Student: The target is the nucleoid-associated protein TPE_2722 from Treponema: MNPFDLMKNAKEIQEKISSLKEDMEHESVEGVSGGGLVKLRLKASLQLESIELDPIAVDNRDVQMLEDLIRAAHNDAVIKLKELIQSKFGPLATGLPL

The starting antibody Fv, numbered sequentially along each chain, is: VH: QVQLQESGPGLVKPSETLSLTCTVSGGLDRRYLYTWIRQPPGKGLEWIGYIHISGSTNYNPSLKSRVTISVDTSKSQFSLKLSSVTAADTAVYYCATADISDPELAGAFVVWGHGTTVTVSS VL: DIQMTQSPSSVSASVGDRVTITCRASQGISGQLAWYQQKPGKAPKLLIYATSNLESGVPSRFSGSGSGTDFTLTISSLQPEDFATYYCQQNYQRPWTFGQGTKVEIK

Predicted starting complex, target first:
């Protein structure tokens, strides 16, 4: 493969990545825990877009329960985001922690 | 260990209100969702809804207009009222609990009552 | 609402057989899937929650797997006490819904 072919291939890959990043900028995923007692949305940028708490999840006598539910909802969103990235980037996204 | 027992009339006339009570041994606890589930004869399970001791409820939309679930903490009981019943409401009615302190287990039902058969008939 | 579809409707099997039951959700449920065993005249009993976690006291011959919309309950070596009806249930989104059941019968 000559040097011009390598540079052209790299440019095409870089342009595809940039286009996918622009498409992903508007993507978000929903994490859910407690059978729907906590719902949150995580943007592809890793910013938390929103969090919804069922009043049942908010009990001042058991703050640990709320913490566990929020952590579980976040972890659920992370799994879904990894799956979304995997589906759009294929092998290049394998193993990325994002 | 939590134990649940359903009670109430086994026979209800059409158009009347089905009323059941579940007694919770050991008392009501904020960690649990107190749930009603029914099973028509020879058929599968249908989630009716739940109540938390805070009074917060969630009902199956298919039944929402006819369902009221309530709690009485002084008696360690929660109840189901289903209005305007028809033969389609004939089923075994179960009370059950889900432990919301475990986020993976919270919508799964570990403890069940024995079930009570309710027949809607003239 | 999320529909849960089980297959097969019934299984005829012998003691010692490997039995596989499938459950399909109408949309992704992020592994929020439970399995119950029900014997005639009895309440359901929780076997598995969150796809693959065995409930306390459930024999290790029961296992669950799956992801997305497709889930499987496996009994590695069927025992006489395993003849029952099995239900899957999603607890991802209210209303929580059950599959229609799979009856496991002695051959």
């Amino acid at each position: 493969m000559n040097p011009f072919d390598l540079m052209k291939n790299a440019k095409e890959i870089q342009e595809k990545i940039s286009s996918l990043k622009e498409d992903m900028e508007h993507e978000s995923v929903e994490g859910v825990s407690g059978g729907g007692l906590v719902k949150l949305r995580l943007k592809a940028s890793l910013q938390l877009e929103s969090i919804e708490l069922d009043p049942i999840a908010v009990d001042n006598r058991d703050v640990q329960m709320l913490e566990d539910l929020i952590r579980a909802a976040h972890n659920d969103a992370v799994i879904k985001l990894k799956e979304l990235i995997q589906s759009k980037f294929g092998p290049l996204a394998t193993g990325l922690p994002l | 260990q939590v134990q649940l027992q359903e009670s109430g009339p086994g026979l209800v006339k059409p158009s009347e209100t089905l009323s059941l009570t579940c007694t919770v041994s050991g008392g009501l606890d904020r960690r649990y969702l107190y749930t009603w589930i029914r099973q028509p004869p020879g058929k599968g399970l249908e989630w009716i809804g739940y109540i938390h001791i805070s009074g917060s409820t969630n009902y199956n939309p298919s039944l929402k207009s006819r369902v009221t679930i309530s709690v009485d903490t002084s008696k360690s009981q929660f109840s189901l009222k289903l209005s305007s019943v028809t033969a389609a409401d004939t089923a075994v009615y179960y009370c059950a609990t889900a432990d919301i302190s475990d986020p993976e287990l919270a919508g799964a039902f570990v403890v069940w009552g024995h079930g009570t058969t309710v027949t809607v008939s003239s | 609402d999320i529909q849960m579809t089980q297959s097969p409707s019934s299984v005829s099997a012998s003691v010692g057989d490997r039995v596989t039951i499938t459950c399909r959700a109408s949309q992704g449920i992020s592994g929020q899937l439970a399995w119950y065993q029900q014997k005639p005249g009895k309440a359901p009993k929780l076997l598995i929650y969150a796809t693959s976690n065995l409930e306390s006291g459930v024999p290790s011959r029961f296992s669950g797997s799956g992801s997305g919309t497709d889930f499987t309950l496996t009994i590695s070596s069927l025992q006489p006490e395993d003849f029952a009806t099995y239900y899957c249930q999603q607890n991802y989104q209210r209303p929580w819904t059950f599959g229609q059941g799979t009856k496991v019968e002695i051959k």

What is the site like?

Tutor: It combines a glycine loop, Gly34 to Gly36, with nonpolar residues such as Val32, Leu37, Ile56 and Met65. Around them lie Glu30, several aspartates, Arg61 and Lys80. All the structures and binding outcomes here are computed, not measured.

Student: What happens with serine in place of VH Arg30 and glycine in place of VL Gln93?

Tutor: Predicted affinity decreases. Arg30 forms a salt bridge with target Asp59 and lies against Arg61, hydrogen-bonding to its backbone, while serine only grazes Asn60 and Met65. Neither residue at VL 93 makes steady contact, so the shorter VH side chain is the likelier cause. The starting design remains the parent.

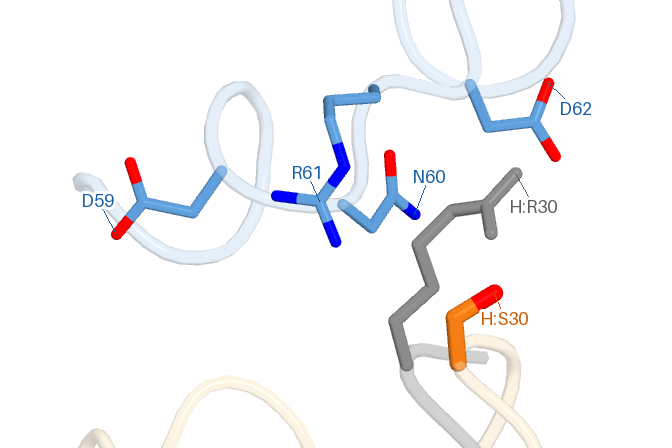
Serine in place of VH Arg30 near target Asp59 and Arg61, with the old side chain gray, the new one orange and target residues blue. Throughout, dashed lines are the polar contacts of just the one model drawn; some don't hold up in repeat predictions, and the text doesn't count them.

Student: How about tyrosine in place of VH Ile53, leucine in place of VH Ser54 and asparagine in place of VL Tyr92?

Tutor: That design is a poorer predicted binder, and its placement on the target is uncertain. In the parent, the VH pair hardly touches the target, whereas Tyr92 rests on Val32 and Lys80 and hydrogen-bonds to the latter. Losing that ring may matter, but the new contacts cannot be read.

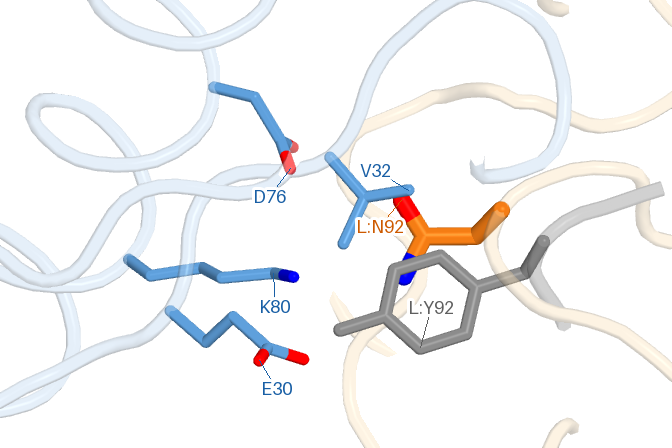
Asparagine in place of VL Tyr92, with target Val32 and Lys80.

Student: And arginine in place of VH Ser56, lysine in place of VH Ser101 and threonine in place of VH Val110?

Tutor: Together they are expected to enhance affinity. Arg56 extends serine's contact with target Ile56 to Pro55. Lys101 still lies against Met65 and adds a salt bridge with Asp62, while position 110 makes no steady contact either way. Long, positive side chains plausibly suit nonpolar patches bordered by acids. This becomes the parent.

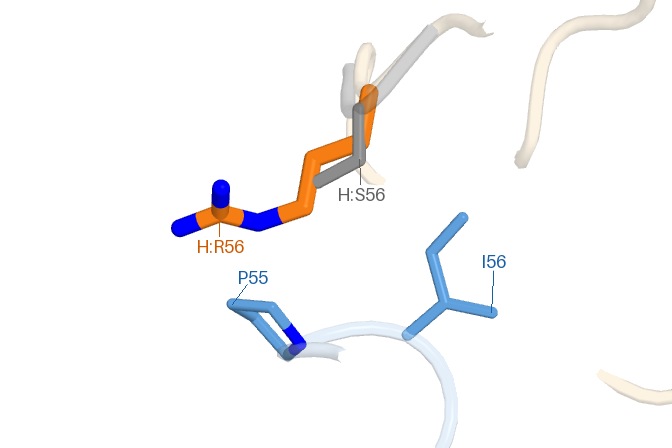
Arginine in place of VH Ser56, beside target Pro55 and Ile56.

Student: What about lysine in place of VL Tyr92 and serine in place of VL Trp96?

Tutor: Predicted affinity decreases sharply. Lys92 keeps the contact with target Val32 and pairs with Glu30, but loses hydrogen bonds to Gly36 and Lys80, and sits near Lys80's like charge. Trp96 covers Gly35 and hydrogen-bonds to its backbone; serine does neither. Glycine leaves backbone exposed for a broad ring to rest on, so that loss is probably costly.

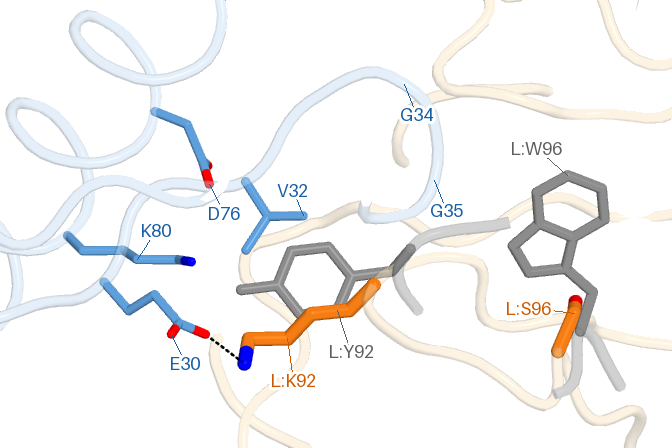
Lysine in place of VL Tyr92 and serine in place of VL Trp96, with target Glu30, Val32, Gly35 and Lys80.

Student: Suppose we put asparagine in place of VH Arg56 and serine in place of VH Lys101?

Tutor: This is predicted to diminish binding. Asn56 touches target Ile56 but not Pro55, and Ser101 loses the Asp62 bridge and only brushes Met65. That supports the value of the longer, basic pair without separating their contributions.

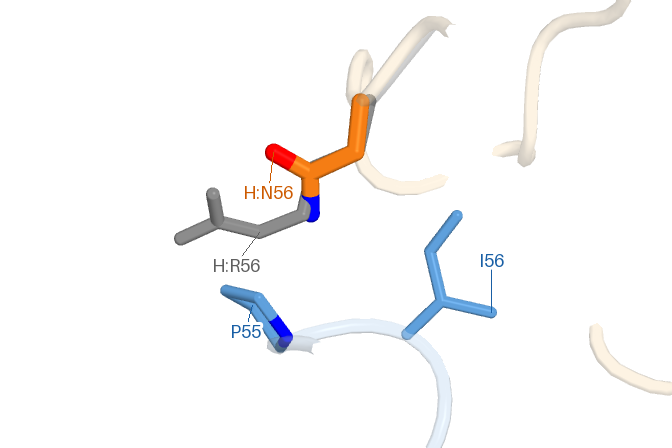
Asparagine in place of VH Arg56, near target Pro55 and Ile56.

Student: What do glutamine in place of VH His52 and arginine in place of VH Ala106 do?

Tutor: They make a much poorer predicted binder. Gln52 keeps histidine's contact with target Ile56. Arg106 trades alanine's fit against Gly34 for a backbone hydrogen bond with Gly35 and a salt bridge with Asp76. Meanwhile VL Ser30 loses its bond to Asp76, VL Tyr92 its bond to Gly36, and VH Pro103 its contact with Asp68. Arginine's bulk may be displacing its neighbors.

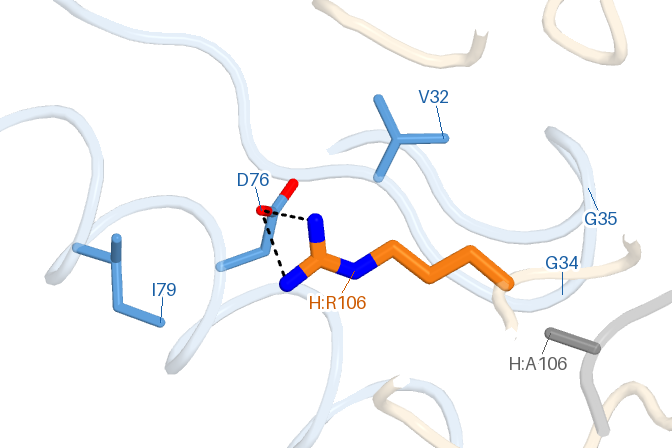
Arginine in place of VH Ala106, with target Gly34, Gly35 and Asp76.

Student: And phenylalanine in place of VH His52, with leucine in place of VH Ala106?

Tutor: These are expected to reduce affinity greatly, and no reliable bound arrangement emerges. Both larger residues at 106 accompany steep predicted losses, suggesting little room against target Gly34. However, His52 changes both times, so its fit on Ile56 could matter too.

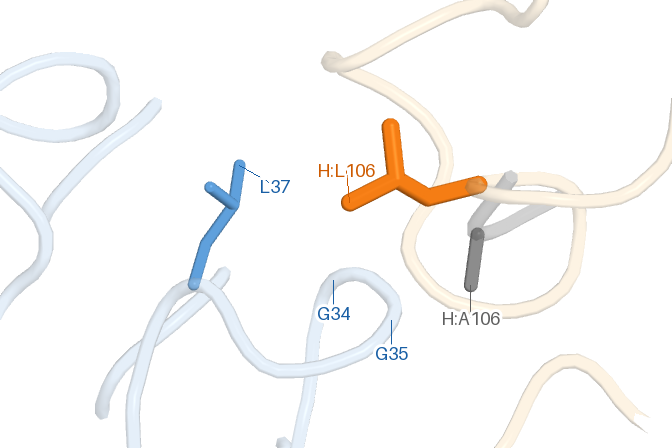
Leucine in place of VH Ala106, by target Gly34, Gly35 and Leu37.

Student: How does phenylalanine in place of VH Arg30 fare, with alanine in place of VL Thr51?

Tutor: Predicted affinity decreases. The ring spreads over target Asp59, Arg61, Asp62 and Met65, giving up the Asp59 salt bridge but removing a positive charge beside Arg61. Neither residue at VL 51 steadily touches the target, though VL Tyr92 loses its backbone bond to Gly36. The contacts do not single out a cause.

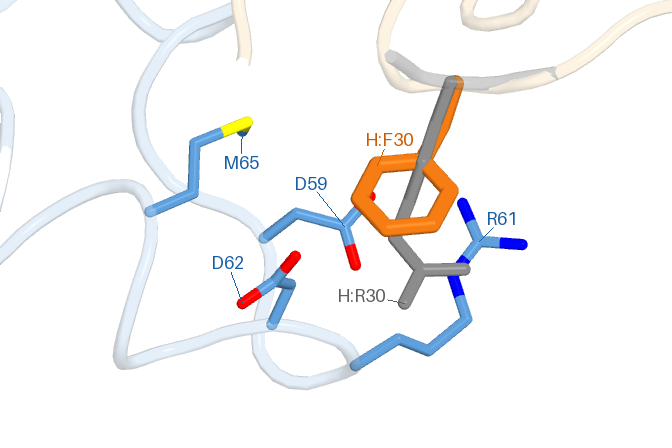
Phenylalanine in place of VH Arg30, with target Asp59, Arg61, Asp62 and Met65.

Student: What if phenylalanine in place of VH Arg30 comes with methionine in place of VL Gln93?

Tutor: That combination is predicted to boost binding. Phe30 covers the same residues as before. Where Gln93 only skims target Gly35, methionine settles against Val32, a good nonpolar match, and VL Tyr92 gains a hydrogen bond to Asp76. Since Phe30 appears in both outcomes, its companion edit seems to matter, though methionine is never tested alone. This is the new parent.

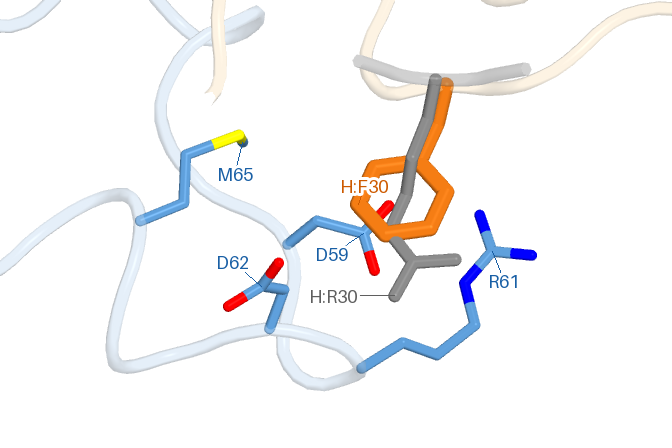
Phenylalanine in place of VH Arg30, against target Asp59, Arg61, Asp62 and Met65.

Student: What about glutamine in place of VH Phe30 and alanine in place of VL Arg94?

Tutor: The design is a far poorer predicted binder. Gln30 hydrogen-bonds to target Asp62 but gives up the ring's wider coverage. Ala94 loses both arginine's salt bridge with Asp54 and its hydrogen bond to the Gly36 backbone. VH Ile100 and Pro103 also shed contacts, so the edits may loosen the broader interface.

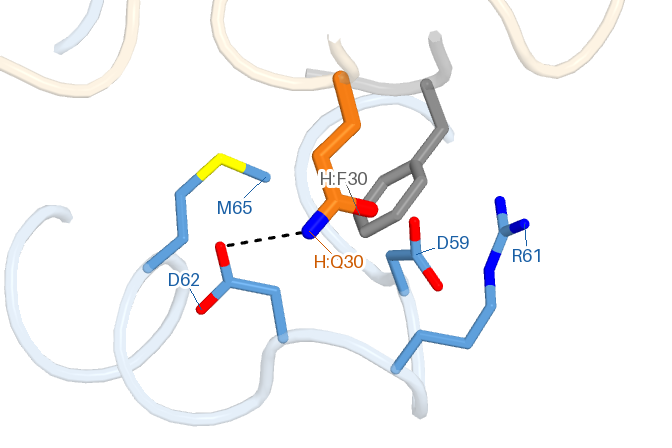
Glutamine in place of VH Phe30, with target Asp59, Arg61, Asp62 and Met65.

Student: And tryptophan in place of VH Arg56, tyrosine in place of VL Ser30 and glutamate in place of VL Tyr92?

Tutor: Predicted affinity decreases steeply, with no dependable model of the complex. In the parent, Ser30 and Tyr92 both hydrogen-bond to target Asp76, and Arg56 lies on Pro55 and Ile56. Glutamate could repel Asp76, and the new rings could crowd the site, but that is conjecture.

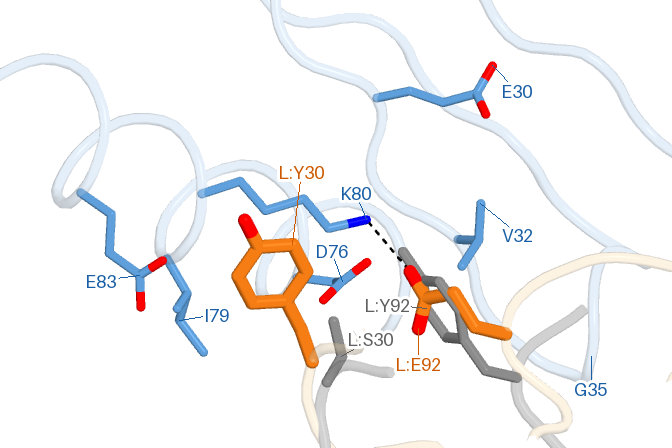
Glutamate in place of VL Tyr92 and tyrosine in place of VL Ser30, near target Glu30, Val32, Asp76 and Lys80.

Student: What comes of serine in place of VH Asp99 and asparagine in place of VH Asp102?

Tutor: They yield a better predicted binder. Neither position makes steady target contact before or after, although VH Arg56 gains a salt bridge with target Asp54. Removing negative charge may ease the approach to this acidic site, or alter the loop's shape. This design takes over as the parent.

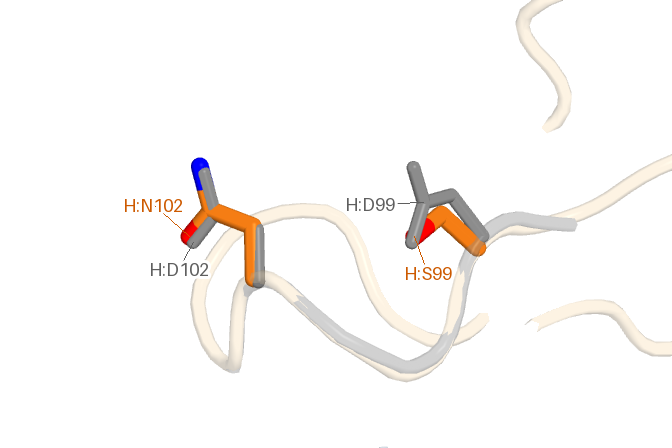
Serine in place of VH Asp99 and asparagine in place of VH Asp102, with no target residue close enough to draw.

Student: How about valine in place of VH Ala108, serine in place of VL Gly31 and alanine in place of VL Gln32?

Tutor: Predicted affinity is essentially unchanged, so the parent stays. None of these positions steadily touches the target, with old or new residues. VH Arg56 loses its bridge to Asp54 and VL Met93 its contact with Val32, at no evident cost.

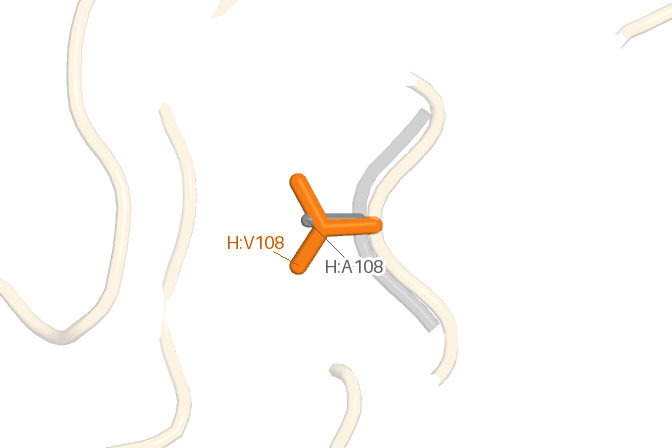
Valine in place of VH Ala108, with no target residue near enough to show.

Student: And threonine in place of VH Ile53, with serine in place of VL Gly31?

Tutor: Binding is predicted to stay about the same, and the parent is kept. Both positions remain without steady contact. The same Arg56 bridge and Met93 contact disappear, which cautions against crediting the earlier gains to those interactions alone.

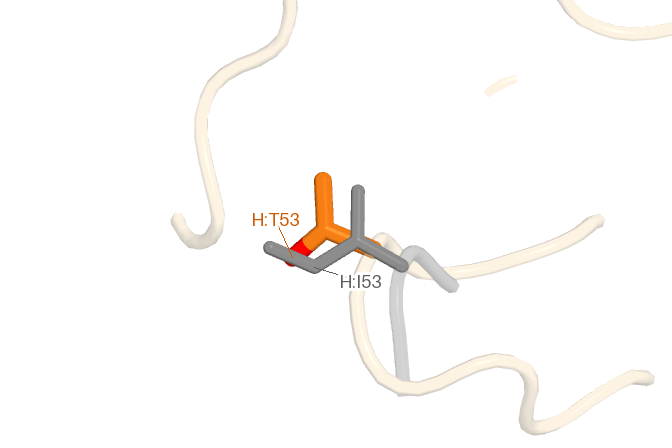
Threonine in place of VH Ile53, with no target residue within drawing range.

Student: What about arginine in place of VH Tyr50 and leucine in place of VL Tyr92?

Tutor: They are expected to reduce affinity considerably. Position 50 touches the target only lightly as either residue. Leu92 barely reaches Val32 and loses tyrosine's hydrogen bonds to Gly36, Asp76 and Lys80. VH Arg31 also loses a bridge to Asp62, and VL Arg94 its bond to Gly36. Nonpolar bulk seems a poor substitute for a ring with a hydroxyl, though Arg50 may contribute.

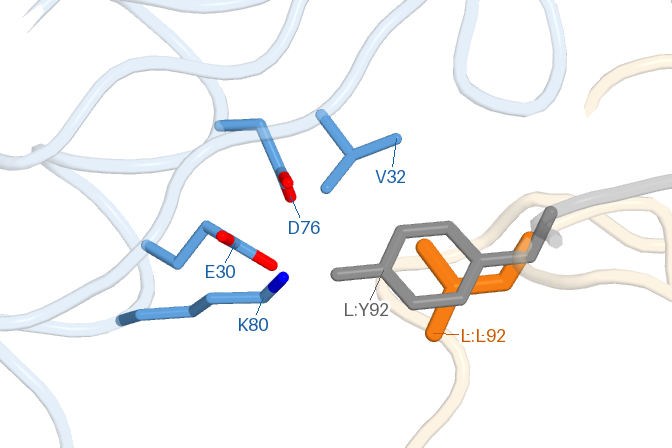
Leucine in place of VL Tyr92, with target Val32, Asp76 and Lys80.

Student: Which design is best overall?

Tutor: The one carrying VH Phe30, Arg56, Ser99, Lys101, Asn102 and Thr110, plus VL Met93. It is a far better predicted binder than the start, with a confidently modelled interface: VH: QVQLQESGPGLVKPSETLSLTCTVSGGLDFRYLYTWIRQPPGKGLEWIGYIHISGRTNYNPSLKSRVTISVDTSKSQFSLKLSSVTAADTAVYYCATASIKNPELAGAFTVWGHGTTVTVSS VL: DIQMTQSPSSVSASVGDRVTITCRASQGISGQLAWYQQKPGKAPKLLIYATSNLESGVPSRFSGSGSGTDFTLTISSLQPEDFATYYCQQNYMRPWTFGQGTKVEIK

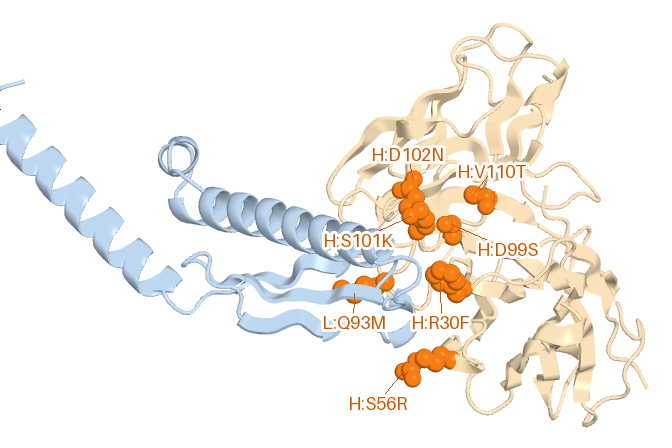
The whole final complex, with the target pale blue, the binder pale orange and side chains that differ from the start as orange spheres.

Student: So what does this target want from a binder?

Tutor: Around the target's glycine loop, the predictions favor VL Trp96 over Gly35, VL Arg94 reaching Gly36 and Asp54, and a small VH Ala106 against Gly34. VL Tyr92 supplies a ring for Val32 and hydrogen bonds to Asp76 and Lys80, supported by nonpolar VL Met93 and small, polar VL Ser30.

Across the helices, they favor packing from VH Leu33, His52, Ile100 and Pro103, and long basic residues at VH 31, 56 and 101 near target Asp54 and Asp62. VH Phe30 covers Arg61 and Met65, though its benefit is unproven alone.

They argue against replacing VL Tyr92, shrinking VL Arg94 or Trp96, enlarging VH Ala106, and keeping the aspartates at VH 99 and 102. Because the edits come in groups, each of these preferences is an inference.